# Nanobody mutations at the strand and helix surface of MLP328

The nanobody covered a surface of Arabidopsis thaliana MLP-like protein 328 (MLP328) formed by a β-strand near the N terminus, neighbouring strands and one side of a helix. All structures were computed, and every effect on binding was a prediction from the modelled interface rather than a measurement.

Target sequence: MATSGTYVTEVPLKGSAEKHYKRWRSENHLFPDAIGHHIQGVTIHDGEWDSHGAIKIWNYTCDGKPEVFKERREIDDENMAVTFRGLEGHVMEQLKVYDVIFQFIQKSPDDIICKITMIWEKQNDDMPEPSNYMKFVKSLAADMDDHVLKA

Starting nanobody sequence: AVQLQASGGGFVQPGGSLRLSCAASGFTFSDYAMGWFRQAPGKEREFVSAISWSGDSTYYADSVKGRFTISRDNSKNTVYLQMNSLRAEDTATYYCAADDWITYSTPKEYDYWGQGTQVTVSS

In silico complex, binder last:
Amino acid sequence: MATSGTYVTEVPLKGSAEKHYKRWRSENHLFPDAIGHHIQGVTIHDGEWDSHGAIKIWNYTCDGKPEVFKERREIDDENMAVTFRGLEGHVMEQLKVYDVIFQFIQKSPDDIICKITMIWEKQNDDMPEPSNYMKFVKSLAADMDDHVLKA
Amino acid sequence: AVQLQASGGGFVQPGGSLRLSCAASGFTFSDYAMGWFRQAPGKEREFVSAISWSGDSTYYADSVKGRFTISRDNSKNTVYLQMNSLRAEDTATYYCAADDWITYSTPKEYDYWGQGTQVTVSS
Repeated sequence: MATSGTYVTEVPLKGSAEKHYKRWRSENHLFPDAIGHHIQGVTIHDGEWDSHGAIKIWNYTCDGKPEVFKERREIDDENMAVTFRGLEGHVMEQLKVYDVIFQFIQKSPDDIICKITMIWEKQNDDMPEPSNYMKFVKSLAADMDDHVLKA
Repeated sequence: AVQLQASGGGFVQPGGSLRLSCAASGFTFSDYAMGWFRQAPGKEREFVSAISWSGDSTYYADSVKGRFTISRDNSKNTVYLQMNSLRAEDTATYYCAADDWITYSTPKEYDYWGQGTQVTVSS
């Protein structure tokens, strides 16, 4: 019986893959001002804003419910990808593995794809699959689009 | 109403090839990921292959990797499965499915399903 899985989607975005990547890689402190209805706060638990292996804590609202999430990130500059590995939080009550990879791919001079990969494993067979969290992270990428440098 | 119409199945000898097609209507095809699944009698439906809405990302079950190729043509609202080097174990009803994203650990999460097309690989 499958208690783990992988979700993959692509979100079309505009502009520069490097600037979108920089936002997700290094500038999470800008998220509350940009998309505050989703993300109310991001704080550093360990490391720096732009450090591989940094641990950050996110305060966010998913399906109208405020939640907290603690992650360690892995940075892959060669592929313009950042991985958020779940450590603690409301989502970890449902999942024992929750890793989300954001990769930014330039398709043409003004068109990019954010490829989102979510790798998950349920705490047990009775827990729901994390489709709500996948919808949530898709909406983060889509809504951040208007707030990455457009000039 | 949403329709996914799979076709192209048939009888083929081991080592042969078939190309399955799945024509879609009733939704914006270019917004959806597409998948192929199969079910042999008495067995659970299993993942075969999936493709992202853009066509840039493709995924395959280990049992078909290197033999099957998924593709899509968004201008024709159609997803394809090219099946080469067919084996008796590939005998099944093949179903296409559509969803907002690719899932390849469980088939239950796809929003829309077709009726399927039979593939029989036999001497």

Residues were numbered sequentially along each chain, not by an antibody scheme, and all mutations were in the binder. At the start, CDR2 residues S52, W53, S54 and S57 surrounded target E10, while binder D56 and Y59 reached target K107 and K115, respectively. CDR3 ran along target G5 to V8, and its W101 lay against both strand and helix. Each design was compared with its parent, the best design up to that point.

## CDR3 along the target strand, and the neighbouring loops

With S57→K in CDR2 and I102→E in CDR3, predicted binding came out far weaker than for the starting design. Binder S57 had hydrogen-bonded to target E10, and the backbone of I102 had paired with that of target V8. The mutant could not be placed reliably on the target. A charge beside the nonpolar valine may have been costly, as may a long lysine in place of a compact hydroxyl side chain. Neither mutation was kept.

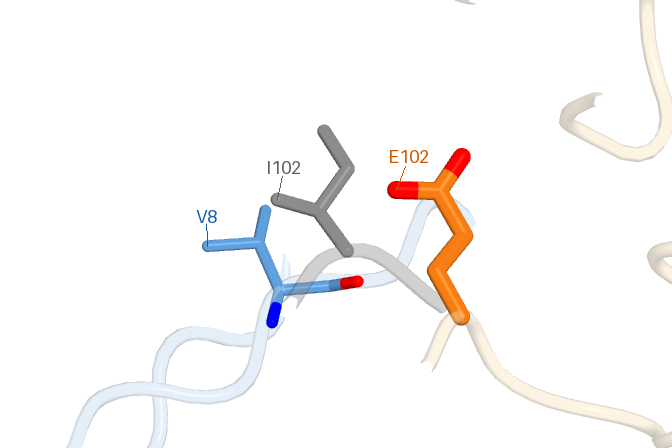
Binder I102→E beside target V8, with the old side chain in gray, the new one in orange and the target in blue. The close-ups each come from a single predicted structure, whose polar contacts are dashed; only those that persist from model to model count as bonds in the text.

With D100→E and V in place of I102 (I102→V), both in CDR3, predicted binding rose. V102 preserved the backbone hydrogen bond to target V8 and also packed against it, consistent with valine's suitability for strands. Position 100 stayed peripheral, grazing target T9 and K135 instead of T9 and K138. Elsewhere, binder E109 no longer sat close to target E129, possibly easing repulsion. The two mutations were not separated, and both were carried forward.

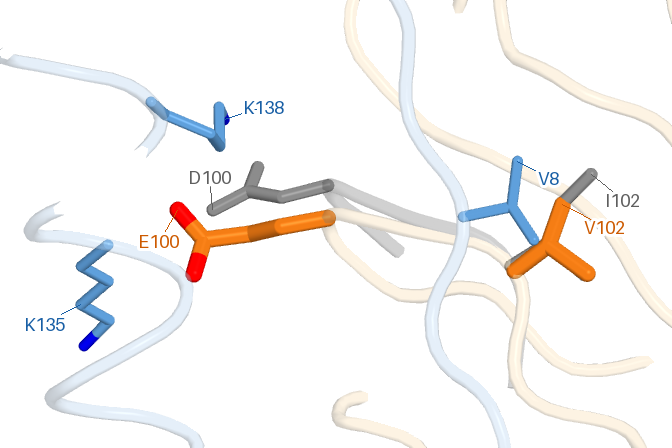
Binder I102→V and D100→E with target V8, K135 and K138.

The CDR3 mutations W101→L and V102→I were made together. The predicted outcome was a large decline in binding. In the parent, W101 had spanned target Y7 and T9 on the strand and S131, M134, K135 and K138 on the helix. No dependable binding mode emerged for the mutant, which was discarded. Since isoleucine at 102 had been accommodated at the start, the likelier cause was that leucine could not cover the area of an indole ring.

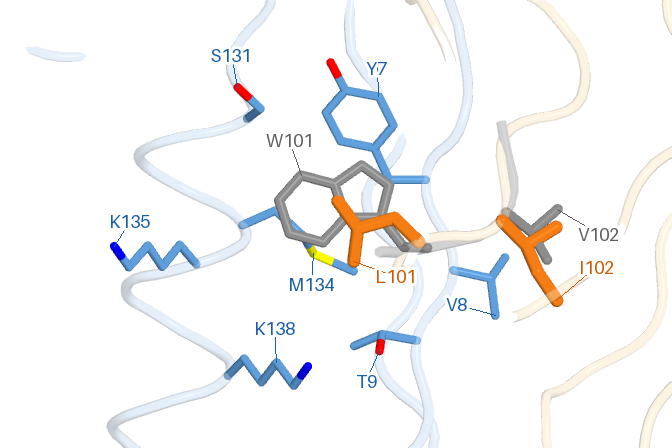
Binder W101→L and V102→I with target Y7, V8, T9, S131, M134, K135 and K138.

With V102→I and Y104→W in CDR3, modelled binding came out weaker than for the parent. I102 retained the backbone bond to target V8 but lost the packing against it. W104 touched both target T6 and V8, where tyrosine had touched only T6, and binder T103 gained a hydrogen bond to the T6 backbone. These added contacts did not explain the decline, and the parent stood.

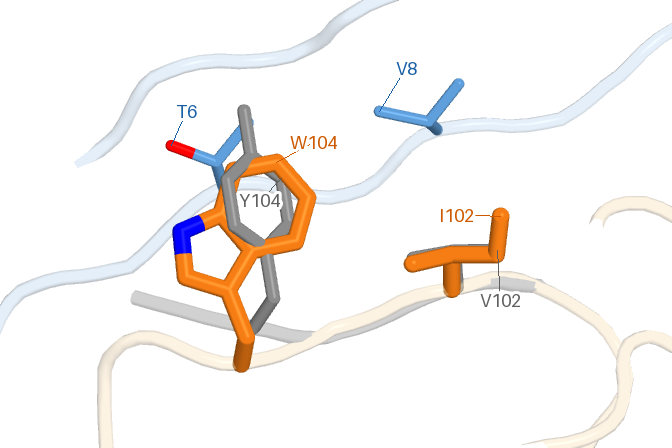
Binder V102→I and Y104→W beside target T6 and V8.

With A33→V in CDR1 and V102→I in CDR3, predicted binding fell sharply. A33 had made no lasting contact with the target, whereas V102 had bonded to and packed against target V8. The mutant complex was too uncertain to interpret, and the design was dropped. A branched side chain at 33 might have crowded the binding loops, but the contacts offered no evidence for this.

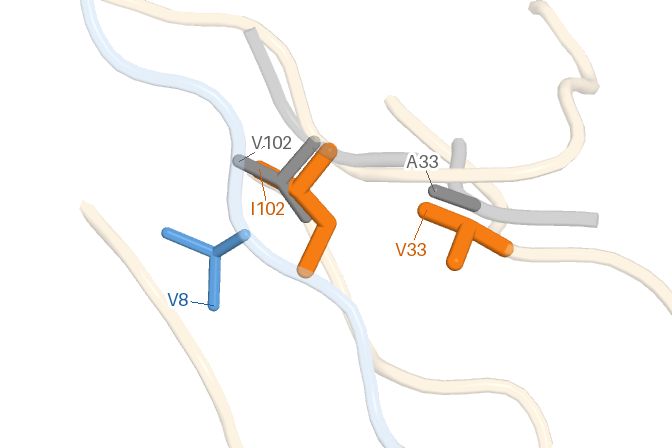
Binder V102→I and A33→V with target V8.

CDR3 was next given V102→I and S105→G. The computed outcome for binding was an improvement. I102 again kept only its backbone bond to target V8, and G105 merely brushed target S4 and G5, where serine had rested against G5. However, binder T106 gained a backbone hydrogen bond with target S4. Binder S52 also gained packing on target E10, while W101 lost contact with target K138. Glycine's flexibility may have let the loop follow the strand further, although it was not tested alone. This design became the parent.

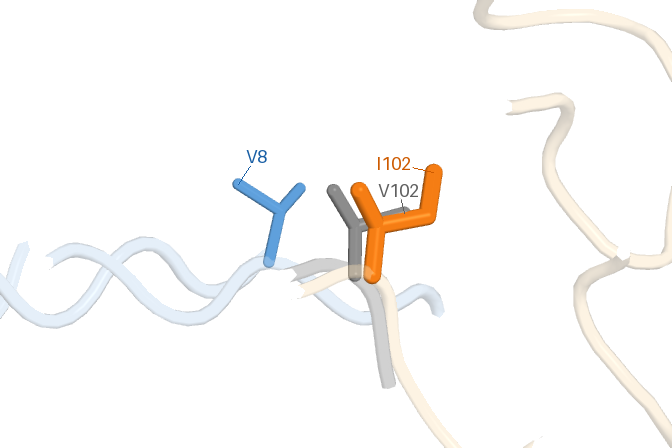
Binder V102→I next to target V8.

With S57→D in CDR2 and W101→Y and G105→S in CDR3, predicted binding came out far weaker than for the parent. The model found no convincing placement, and the mutations were rejected. Each carried a plausible cost. Aspartate put a negative charge where serine had bonded to target E10, tyrosine offered less surface than tryptophan to target Y7, T9, S131 and M134, and serine restricted the loop near target S4 and G5.

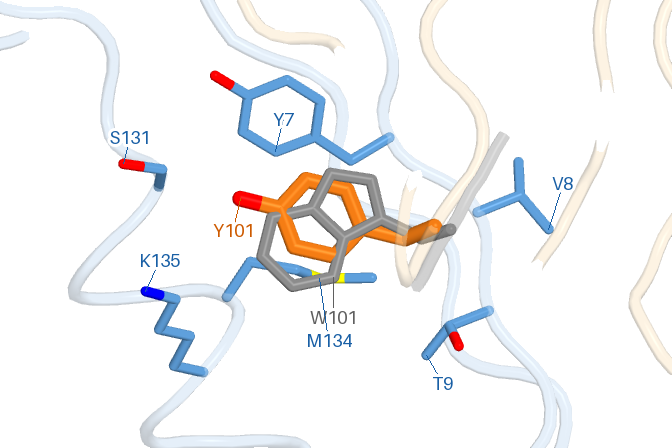
Binder W101→Y among target Y7, V8, T9, S131, M134 and K135.

With Y59→W in CDR2 and G105→S in CDR3 in place, computed binding fell steeply. Y59 had laid its ring against target V8 and hydrogen-bonded to target K115, while G105 had only skimmed the strand. The mutant's position on the target was unresolved. Tryptophan is bulkier and lacks tyrosine's hydroxyl, so it may have suited this site poorly, though the loss of glycine could also have contributed. The parent was retained.

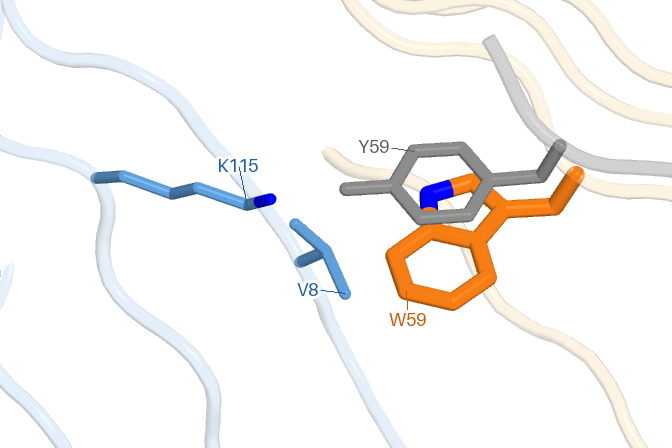
Binder Y59→W with target V8 and K115.

## The strand and its acidic flanks, target E10 and E129

The binder received G35→A in CDR1, S57→T in CDR2, and T103→R and Y104→F in CDR3. The predicted result was improved binding. R103 still lay against target Y7 and added a salt bridge to target E129, a loop residue that binder T106 now also packed against and hydrogen-bonded. T57 preserved the hydrogen bond to target E10. F104 kept the backbone bond and packing at target T6 but not the contact with V8, and position 35 remained off the interface.

Hydrogen bonds from binder Y59 to target K115 and from binder T106 to target S4 were lost. Engagement of E129 plausibly outweighed these losses, but no single mutation could be credited. All four passed into the new parent.

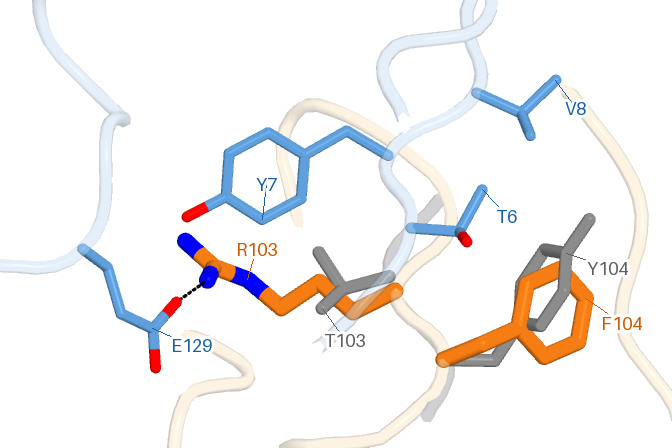
Binder Y104→F and T103→R with target T6, Y7, V8 and E129.

With S54→E in CDR2 and F104→S in CDR3, modelled binding came out much weaker than for the parent. E54 exchanged serine's hydrogen bond to target E10 for a salt bridge with target K107, while lying against the like-charged E10. S104 hydrogen-bonded to the backbone of target T6 but lacked the ring's packing, and binder R103 lost its salt bridge to target E129. The new polar contacts apparently did not repay these costs, and the design was set aside.

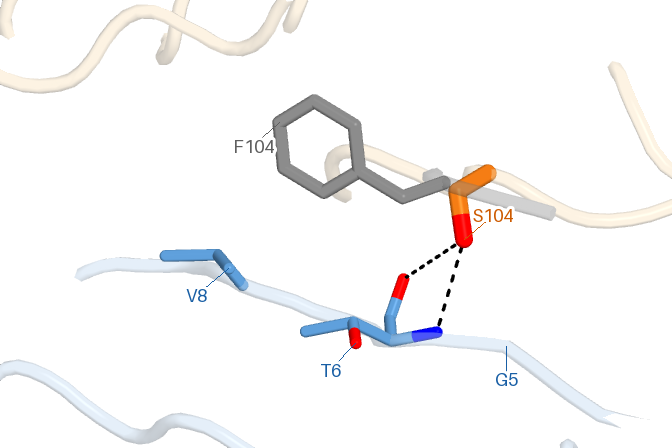
Binder F104→S beside target G5, T6 and V8.

With D56→A in CDR2 and I102→L in CDR3 in place, predicted binding dropped by a large margin. Alanine removed a negative charge near target E10, but also the salt bridge to target K107. L102 kept the backbone bond to target V8 and added packing there, and new hydrogen bonds appeared elsewhere. The salt bridge may have mattered more than these gains, or leucine may have supported the strand pairing less well than a β-branched residue. Neither mutation was adopted.

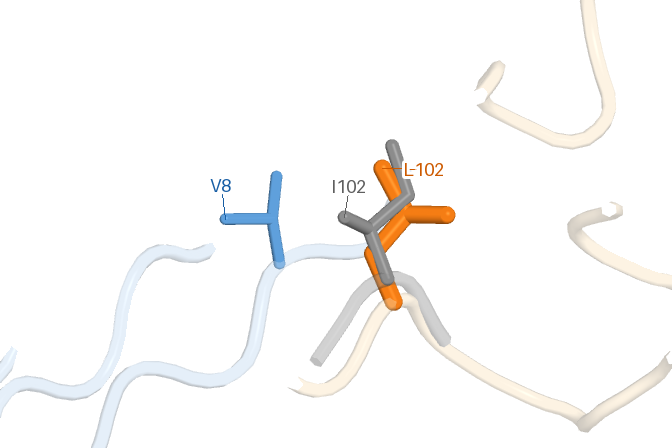
Binder I102→L next to target V8.

## The rim of the interface and the contacts it surrounds

Two mutations were introduced, D31→E in CDR1 and K108→D in CDR3. The outcome for predicted binding was an improvement. Neither position contacted the target consistently before or after. Binder T57 gained a backbone hydrogen bond to target E10, while R103 lost its packing on target Y7 and T106 its hydrogen bond to target E129. These shifts did not account for the gain. Both mutations were carried forward.

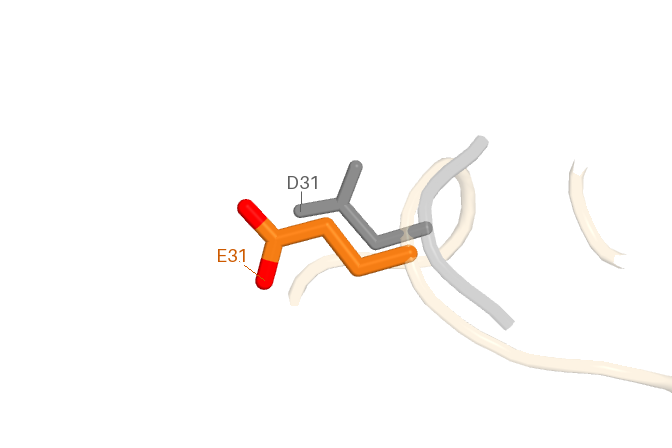
Binder D31→E, with no target residue near enough to be drawn.

With E109→Q in CDR3, predicted binding came out about equal to that of the parent. Glutamate had sat near the like-charged target E129, whereas neutral glutamine packed against it. Binder T106 regained its hydrogen bond to E129, but T57 lost its backbone bond to target E10. Any repulsion relieved was apparently minor or offset, and the parent was kept.

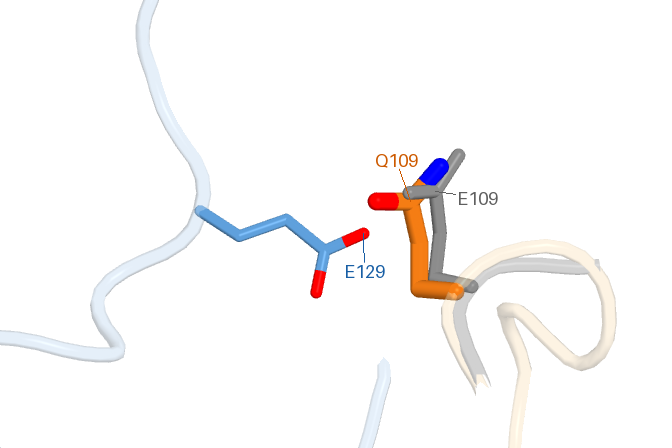
Binder E109→Q beside target E129.

With S30→D in place in CDR1, computed binding stayed about level. Neither side chain engaged the target steadily, and no other contact changed, as might be expected of a position outside the interface. The mutation was not retained.

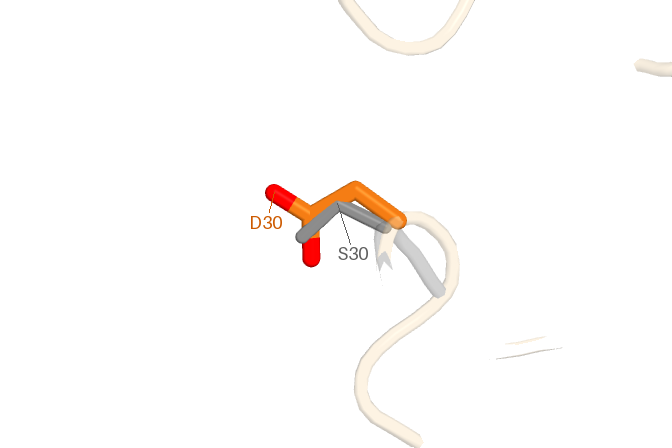
Binder S30→D, with no target residue within drawing range.

S30→D was then combined with F104→L in CDR3. The predicted outcome was essentially no change in binding. D30 again stayed clear of the target, and L104 reproduced phenylalanine's backbone bond and packing at target T6. Because S30→D alone had been neutral, leucine appeared to be an adequate substitute, suggesting that position 104 did not require an aromatic ring. The parent remained unchanged.

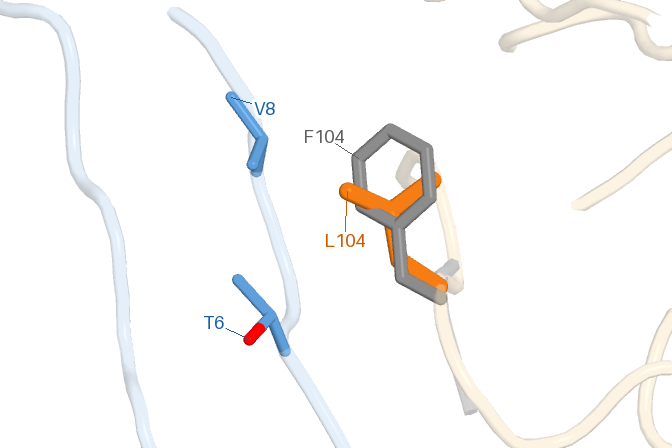
Binder F104→L with target T6 and V8.

With A35→G in CDR1 and T106→S in CDR3, modelled binding came out weaker than for the parent. T106 had rested against target W120 and E129, whereas serine, lacking the methyl group, only hydrogen-bonded to E129. The lost packing offered one explanation. Position 35 had no regular target contact in either form, but glycine there might have loosened the binder internally. The design was not taken further.

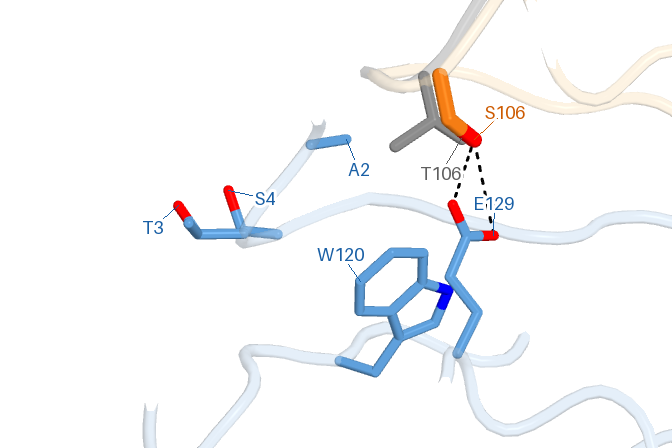
Binder T106→S with target A2, T3, S4, W120 and E129.

With S54→H in CDR2 and W101→E in CDR3 in place, predicted binding fell greatly. S54 had hydrogen-bonded to target E10, and W101 had covered target Y7, S131, M134, K135 and K138. No trustworthy complex was obtained, and the parent was kept. Despite the nearby lysines, glutamate probably could not replace the broad nonpolar face of tryptophan, and histidine may have crowded the E10 site.

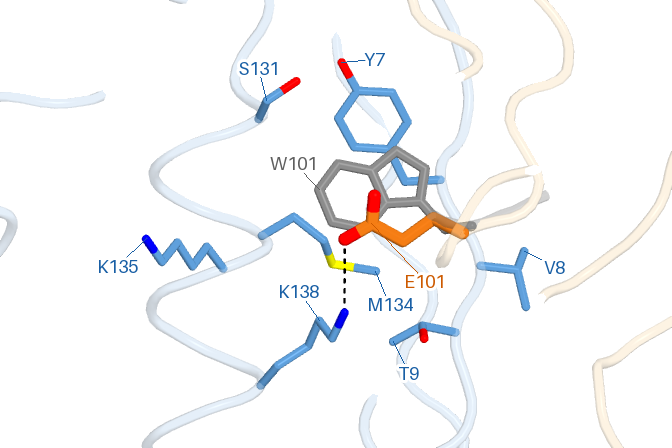
Binder W101→E among target Y7, V8, T9, S131, M134, K135 and K138.

## The interface as a whole

The best design overall was the one that introduced D31→E and K108→D. It also carried G35→A, S57→T, D100→E, T103→R, Y104→F and S105→G, with position 102 restored to isoleucine. It was predicted to bind far better than the starting nanobody, and its interface was modelled with confidence.

Final nanobody sequence: AVQLQASGGGFVQPGGSLRLSCAASGFTFSEYAMAWFRQAPGKEREFVSAISWSGDTTYYADSVKGRFTISRDNSKNTVYLQMNSLRAEDTATYYCAADEWIRFGTPDEYDYWGQGTQVTVSS

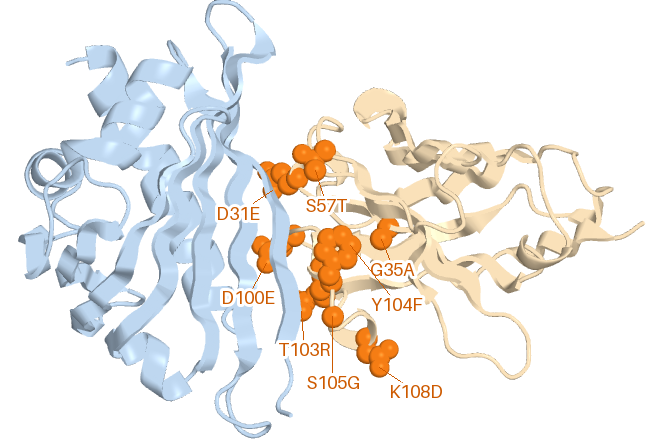
The final complex, with the target in pale blue, the binder in pale orange and side chains that differ from the start as orange spheres.

In CDR3, the predictions favored tryptophan at 101 to span the target's strand and helix, and backbone pairing from 102 and 104 to target V8 and T6. Isoleucine or valine served at 102, and phenylalanine or leucine at 104. The best design also had flexible glycine at 105, arginine at 103 paired with target E129, and threonine at 106 against target W120 and E129.

In CDR2, they favored small hydroxyl side chains at 52, 54 and 57 around target E10, alongside binder W53 against target E10 and P12. Aspartate at 56 paired with target K107, and tyrosine at 59 met target V8 and, in the final model, again bonded to K115.

The predictions argued against replacing binder W101, placing charged or bulky residues at 54 or 57, removing the charge at 56, or enlarging 33 or 59. Glutamate or leucine at 102, serine or tryptophan at 104, and serine at 106 also accompanied weaker predicted binding. Each of these cautions rested on designs with several mutations, so the individual contributions remained inferences.